# Tuning a nanobody against a Lactococcus LysR family regulator

The starting design is a nanobody that rests mainly on its long CDR3 loop, with CDR1 and CDR2 alongside. Its target is a LysR family transcriptional regulator from Lactococcus, possibly a single domain of it. All structures and outcomes here are computed predictions, not assay measurements.

Target sequence: MTHFVIPQIFEQENDATHFGQLIIKSTSSFNALTELKNGYCELALISTSSRPILSADILVKKIFDDEIISVSKKPIESNVTSLIVSKSKMDVYNILEKNNPLFSNLPYTAVESTQDAISNIDINKNSATFISARFLKYFEKDYQYSYTGVKNSIYALYKSNNFHTDEILELIDEMKTHTK

Starting nanobody: QVQLVESGGGLVQAGDSLRLSCAASGRASILRAMAWFRQAPGKEREFVAAINWGSGSTYYADSVRGRFTISKDNAKNTVNLRMNSLKSEDTAIYYCAAGFFFFLDYVSFEDGYVYWGQGTQVTVSS

Modelled complex:
Amino acid sequence: MTHFVIPQIFEQENDATHFGQLIIKSTSSFNALTELKNGYCELALISTSSRPILSADILVKKIFDDEIISVSKKPIESNVTSLIVSKSKMDVYNILEKNNPLFSNLPYTAVESTQDAISNIDINKNSATFISARFLKYFEKDYQYSYTGVKNSIYALYKSNNFHTDEILELIDEMKTHTK
Amino acid sequence: QVQLVESGGGLVQAGDSLRLSCAASGRASILRAMAWFRQAPGKEREFVAAINWGSGSTYYADSVRGRFTISKDNAKNTVNLRMNSLKSEDTAIYYCAAGFFFFLDYVSFEDGYVYWGQGTQVTVSS
Repeated sequence: MTHFVIPQIFEQENDATHFGQLIIKSTSSFNALTELKNGYCELALISTSSRPILSADILVKKIFDDEIISVSKKPIESNVTSLIVSKSKMDVYNILEKNNPLFSNLPYTAVESTQDAISNIDINKNSATFISARFLKYFEKDYQYSYTGVKNSIYALYKSNNFHTDEILELIDEMKTHTK
Repeated sequence: QVQLVESGGGLVQAGDSLRLSCAASGRASILRAMAWFRQAPGKEREFVAAINWGSGSTYYADSVRGRFTISKDNAKNTVNLRMNSLKSEDTAIYYCAAGFFFFLDYVSFEDGYVYWGQGTQVTVSS
């Protein structure tokens, strides 16, 4: 089963962007995939924890990898007794609670934002939170961290026989070059 | 591939208002995140405001909330920063920044933005 995580990068609003004759949809993973399958767009961008399994006529290109890391003031494996979870990371928490022994059966407190979560772990030093590894450099000096194994990768989807394939590939390459 | 050009900077008195504009050209229609950062002399560059191009949602640093307004003009591919009740502490070079993705909860981090303008000077005299 393909895991569709609520995109942290894209809001759930279905938004169309025109690039020449292309219609590009960036929304929740499910909506973007549905729009592509029904022929309402030529390119769909989705955020998901795993590579999509799709029909043979849909091509998949990864734009970039991102992974969720846990951060804490103290080493996670021996000192963390609770979690502080921002709204944007509730799906990550649900995956980890079910699948990762380090995080299963820990109580959690929900907060509105990643900034609130960081403020909380600064005070509650037996707690941990989750952030995107893309932004690790802003935290690695002051916090302990560990990779969770939960991915939040961006994939580009398009149909294999699209008239605009060269333009689609050029756009995908531009995004890959500038998001490394 | 995308160029960002800021305009509207200048010398003003404390308490005055000023409006900055950022024009995006090139393949700008694929941008989803636009922001303003500023750098005062001798200080690190700091976040001011951001806008999600798709939803129109806006985000502000605490130091400017209530005084500054970020807005967009889809027809012109521009982002504006209206600055009211200016203080001497607002003196800085203001940079427009843009990215392909809106990184929710990380809007204040420079790594979320891949294109940067040359900056426009704002000087607030007391």

Residues are numbered sequentially along each chain, not by an antibody scheme. In CDR3, Phe101 and Phe103 sit against a hydrophobic patch around the target's Ile9 and Phe64, while Tyr106 and Phe109 meet the target's Phe135. CDR1 lies by the target's Phe19, and CDR2 reaches its Glu11. Each mutant is built from and compared with the current lead, initially this design.

## 1. Positions 104 and 106

Changing leucine 104 to serine and tyrosine 106 to lysine gives a much poorer predicted binder. In the lead, Leu104 lies against the target's Gln8 and pairs with its backbone. Tyr106 hydrogen-bonds to the target's Lys89 and Ser132 backbone while resting on Thr114, Ile131 and Phe135.

The mutant has no reliable pose. Losing the ring and bringing a positive charge near the target's Lys89 are plausible causes, but the serine may contribute.

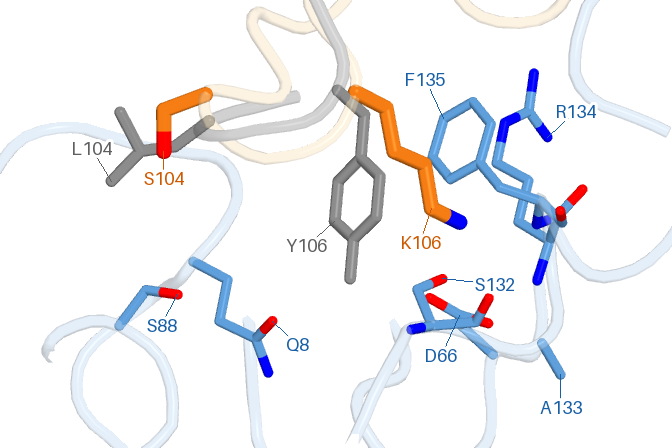
Tyrosine 106 to lysine and leucine 104 to serine, overlaid on the earlier pose near the target's Gln8, Ser132 and Phe135, with old side chains gray, new ones orange and target residues blue. Only one of the repeated predictions is pictured each time, with dashes for its possible hydrogen bonds; the text counts only contacts that most of the models share.

## 2. Positions 52 and 111

With asparagine 52 to threonine and aspartate 111 to serine, predicted binding is about the same. In CDR2, Thr52 hydrogen-bonds to the target's Glu13, where Asn52 reached Glu11. In CDR3, Ser111 keeps hydrogen bonds to the target's Tyr138 but gives up the salt bridge to Lys137 and contacts with Arg134 and Phe135.

The pose shifts, costing CDR1 some contacts while Phe101 gains hydrophobic ones, so the effects may cancel. The lead stays.

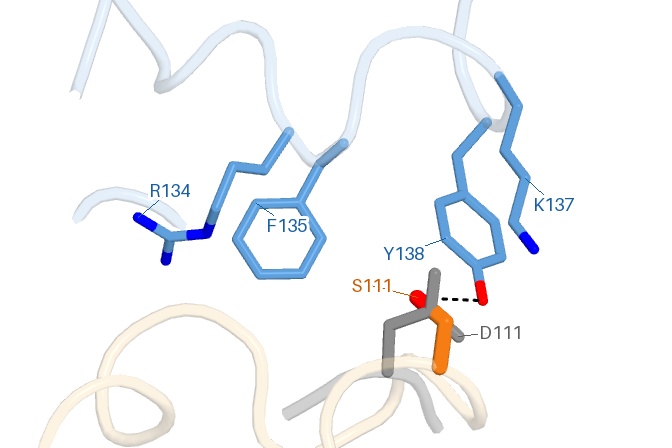
Aspartate 111 to serine beside the target's Arg134, Phe135, Lys137 and Tyr138.

## 3. Positions 106 and 110

Tyrosine 106 to glutamine, together with glutamate 110 to valine, is expected to hurt badly. No dependable pose emerges. Glutamine can form hydrogen bonds, but lacks the broad ring that tyrosine lays against the target's Phe135. Glu110 binds the target's Tyr138 through its backbone, which a branched valine might distort. Either mutation could be responsible.

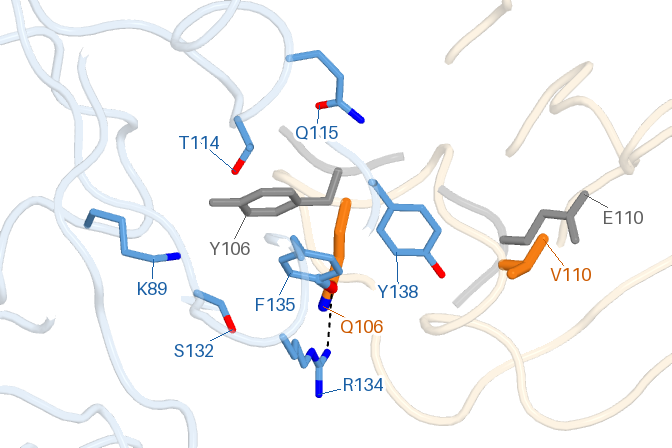
Tyrosine 106 to glutamine and glutamate 110 to valine near the target's Lys89, Phe135 and Tyr138.

## 4. Positions 55 and 109

The mutant carrying serine 55 to asparagine and phenylalanine 109 to glutamate is far inferior by the score. Ser55 in CDR2 hydrogen-bonds to the target's Glu11, and Phe109 nestles against its Phe135, Tyr138 and Phe139.

The new complex cannot be placed with confidence. A charge in that aromatic cluster seems the likelier problem, though it is not tested alone.

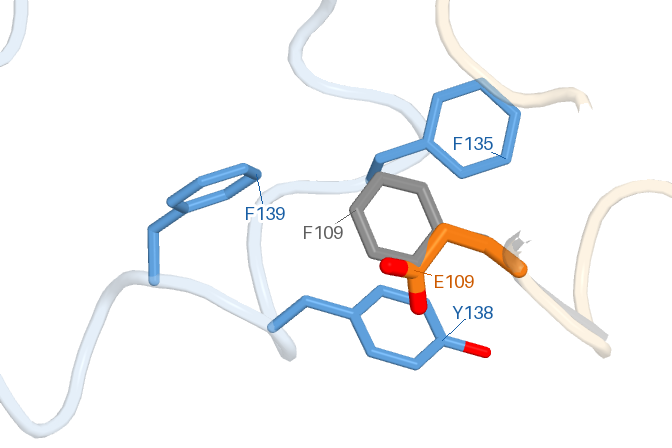
Phenylalanine 109 to glutamate, overlaid on the earlier pose by the target's Phe135, Tyr138 and Phe139.

## 5. Position 112

Mutating glycine 112 to tryptophan is expected to give a weaker binder. This CDR3 glycine only grazes the target's Phe135, and with tryptophan the pose becomes uncertain. The large indole may need more room than the site offers.

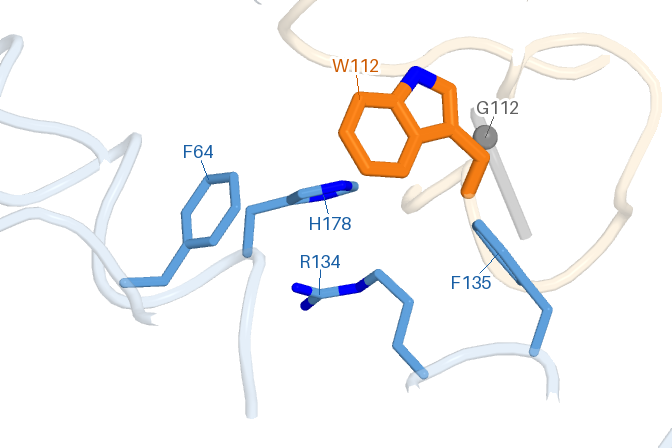
Glycine 112 to tryptophan near the target's Phe64, Arg134, Phe135 and His178.

## 6. Position 100

Phenylalanine 100 to arginine yields a far poorer predicted binder. The phenyl ring lies along a target helix, against Glu174, Met175 and His178. Arginine could in principle pair with that glutamate, yet no trustworthy pose is found. The surface appears to prefer a flat ring to a flexible, charged chain.

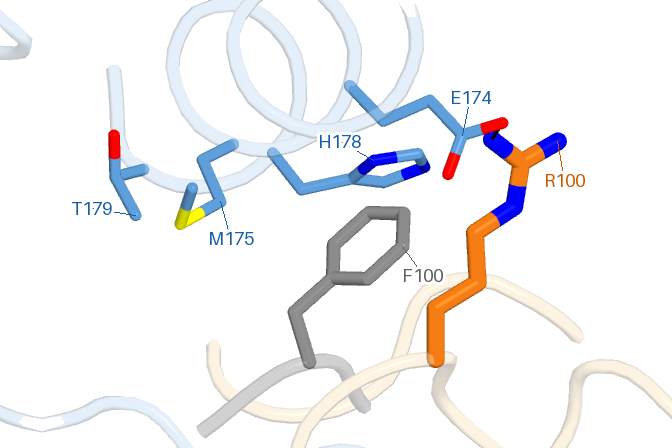
Phenylalanine 100 to arginine beside the target's Glu174, Met175 and His178.

## 7. Positions 103 and 111

Combining phenylalanine 103 to leucine with aspartate 111 to tyrosine is expected to weaken binding greatly. Phe103 sits among the target's Ile9, Phe64, Arg134 and Phe135, and Asp111 pairs with its Lys137.

The mutant's placement is unreliable. Leucine may underfill the first site, or tyrosine may crowd the second, where a small serine was accommodated.

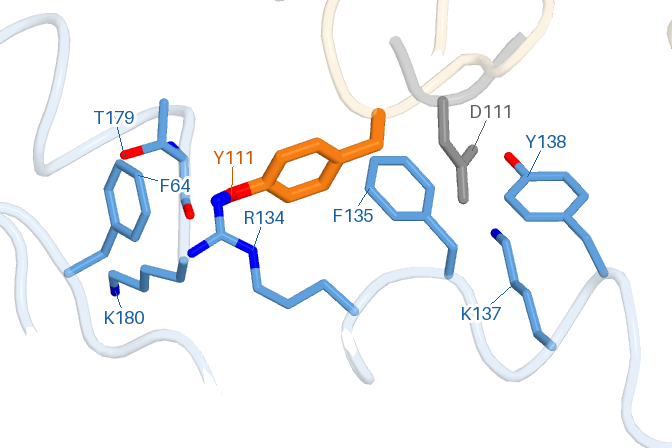
Aspartate 111 to tyrosine near the target's Phe135, Lys137 and Tyr138.

## 8. Positions 100 and 104

Phenylalanine 100 to tyrosine plus leucine 104 to isoleucine makes a better predicted binder. Tyr100 keeps a ring against the target's Met175 and His178 and adds a hydrogen bond to Glu174, while the nanobody's Tyr115 loses its own bond to that residue. Ile104 lets go of the target's Gln8 in this model and just brushes Ser88.

The added hydroxyl is an appealing explanation, but the mutations cannot be separated. Both enter the current lead.

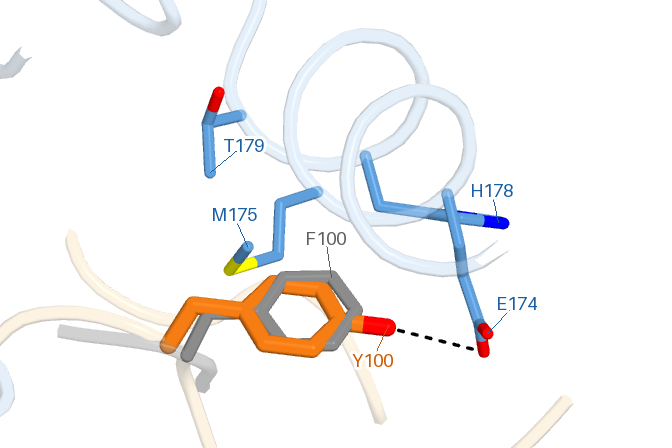
Phenylalanine 100 to tyrosine against the target's Glu174, Met175 and His178.

## 9. Position 114

Valine 114 to alanine is expected to help. Both side chains touch the target's His178 from the end of CDR3, so the contacts do not explain the gain. The smaller residue may simply fit more easily. Ala114 is carried forward.

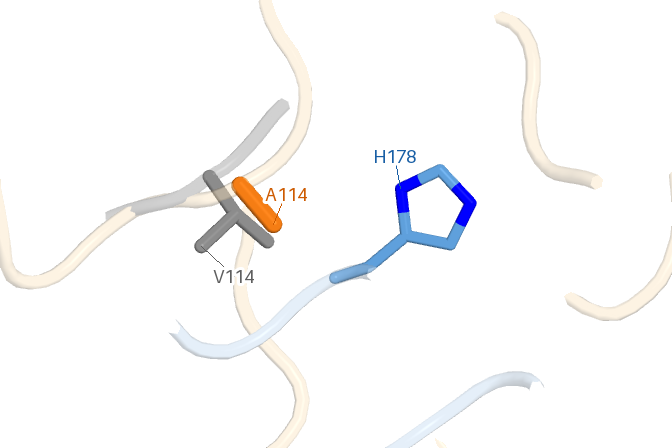
Valine 114 to alanine next to the target's His178.

## 10. Positions 102 and 110

With phenylalanine 102 to histidine and glutamate 110 to valine, the design is expected to be a much weaker binder. Before and after, position 102 only skims the target's Ile9 and Glu11, and position 110 its Tyr138.

Nearby, Tyr106 loses contact with the target's Phe139, and Asp111 loses its backbone bond to Tyr138, although Ile30 and Tyr115 gain contacts. These shifts hardly explain so large a drop, and the mutated residues may matter more for the shape of CDR3.

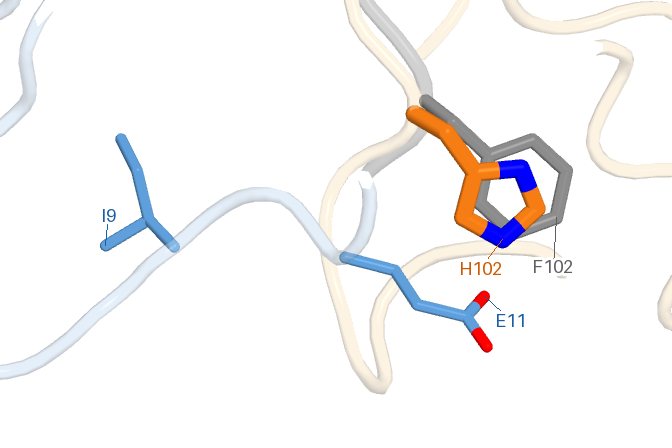
Phenylalanine 102 to histidine near the target's Ile9 and Glu11.

## 11. Positions 101 and 106

Phenylalanine 101 to tyrosine, paired with tyrosine 106 to leucine, is markedly inferior by the score. Phe101 occupies a largely nonpolar pocket lined by the target's Phe10, Ile63, Phe64 and Ile154, where a hydroxyl may find no partner. Leucine at 106 can supply neither the ring nor its hydrogen-bonding hydroxyl. With no credible pose, the cause remains open.

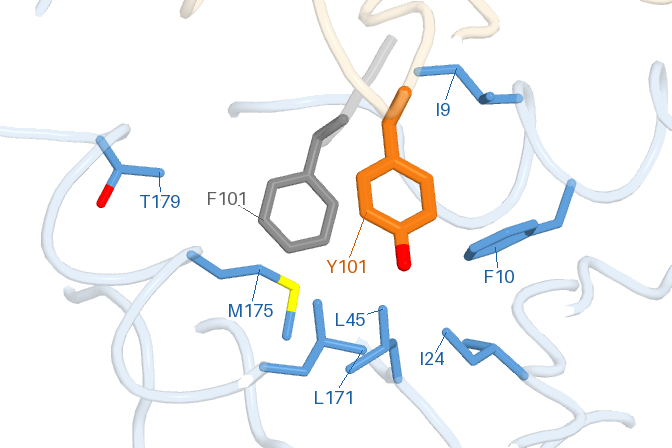
Phenylalanine 101 to tyrosine among the target's Ile9, Phe10, Ile24, Leu45 and Met175.

## 12. Positions 55 and 111

Changing serine 55 to threonine and aspartate 111 to phenylalanine produces a much poorer predicted binder. In the current lead, Ser55 touches the target's Gln12, and Asp111 binds Lys137 and Tyr138.

The pose is again uncertain. As with tyrosine, a ring at 111 removes the salt bridge and may be too bulky, though both rings arrive with another mutation.

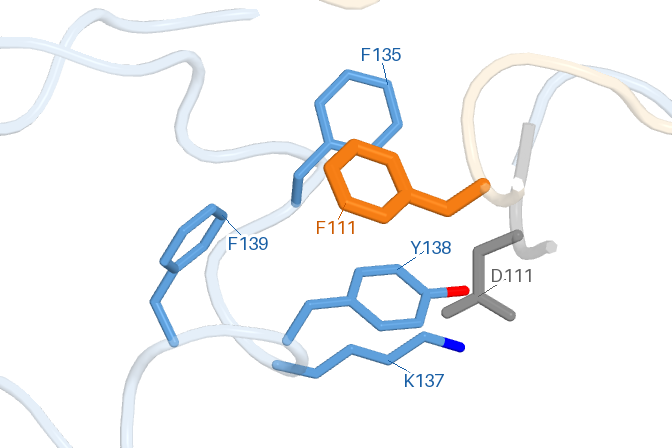
Aspartate 111 to phenylalanine by the target's Phe135, Lys137, Tyr138 and Phe139.

## 13. Position 100

Tyrosine 100 to asparagine is expected to hurt severely. Asparagine retains contact with the target's Met175 but no longer reaches Glu174 or His178. Arg27 also loses its salt bridge to Glu174, and Asp105 loosens its hold on the target's Ser113 and Thr114. Together with the arginine mutant, this suggests that polarity cannot replace a ring here.

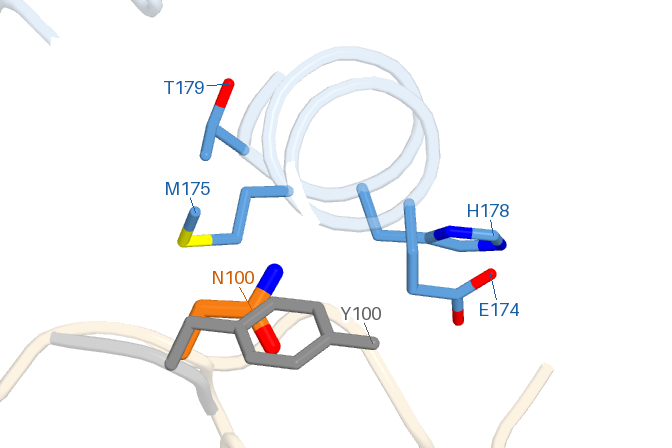
Tyrosine 100 to asparagine beside the target's Glu174, Met175 and His178.

## 14. Positions 27 and 112

The mutant with arginine 27 to tyrosine and glycine 112 to alanine is expected to be a stronger binder. In CDR1, Tyr27 gives up salt bridges to the target's Glu170 and Glu174, but hydrogen-bonds to Glu170 and lies against Phe19, Glu174 and now Leu171. Ala112 settles onto the target's Phe135, adding a methyl group where tryptophan seemed too large.

Ile30 and Phe101 also gain hydrophobic contacts. Closer packing may outweigh the lost charge pairs, though neither mutation can be credited alone. This mutant becomes the current lead.

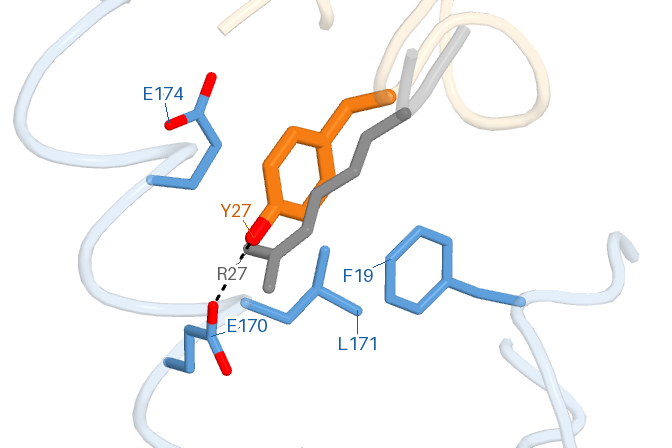
Arginine 27 to tyrosine among the target's Phe19, Glu170, Leu171 and Glu174.

## 15. Position 109

Phenylalanine 109 to tyrosine leaves predicted binding essentially level. The ring stays against the target's Phe135, Tyr138 and Phe139, and the hydroxyl reaches Gln115. However, Tyr59 and Ile104 lose contact with the target's Glu11, and Ser29 with its Thr17, perhaps offsetting the new bond. The lead keeps Phe109.

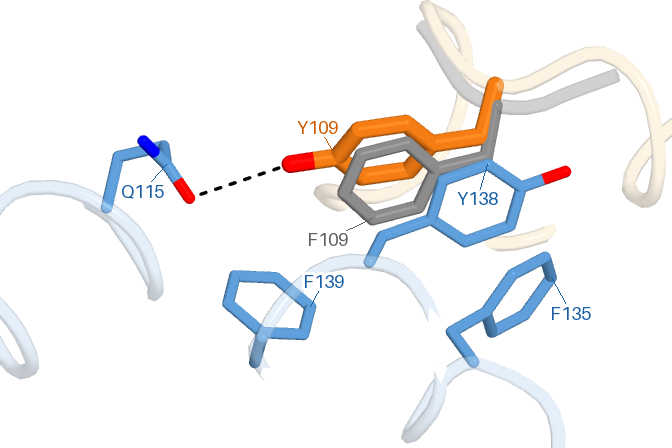
Phenylalanine 109 to tyrosine with the target's Gln115, Phe135, Tyr138 and Phe139.

## The resulting design

The best design is mutant 14, which carries Tyr27, Tyr100, Ile104, Ala112 and Ala114. It is a far better predicted binder than the start, with a confidently modelled interface in which Ile104 pairs with the backbone of the target's Gln8, as leucine originally did.

Final nanobody: QVQLVESGGGLVQAGDSLRLSCAASGYASILRAMAWFRQAPGKEREFVAAINWGSGSTYYADSVRGRFTISKDNAKNTVNLRMNSLKSEDTAIYYCAAGYFFFIDYVSFEDAYAYWGQGTQVTVSS

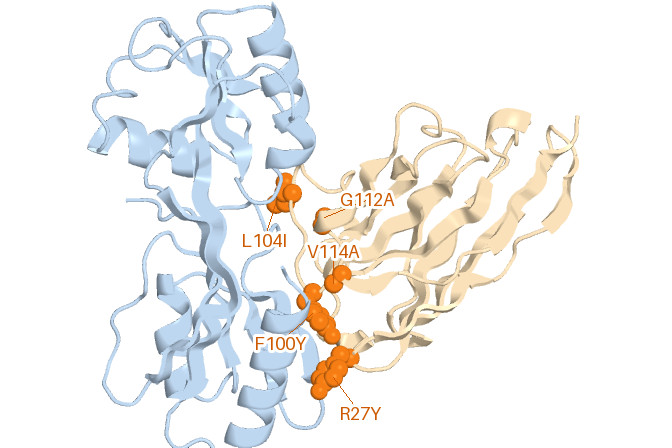
The final complex, with the target pale blue, the nanobody pale orange and side chains that differ from the start as orange spheres.

## What this target wants

The predictions favor an aromatic CDR3. Position 100 has the most direct evidence, needing a ring against the target's Met175 and His178, with tyrosine also able to bond to Glu174. The best models keep Phe101 and Phe103 in the hydrophobic patch, Tyr106 between the target's Lys89 and Phe135, and phenylalanine or tyrosine at 109.

Around this core, they favor alanine at 112 and 114, an aliphatic side chain at 104 and a small polar or acidic one at 111. Tyrosine at 27 suits the target's Phe19 and Leu171, while polar CDR2 residues serve its Glu11.

They argue against arginine or asparagine at 100 and tryptophan at 112. Less certainly, because these come from paired mutations, they disfavor losing the ring at 103, 106 or 109, a hydroxyl at 101, histidine at 102, valine at 110 and a bulky ring at 111.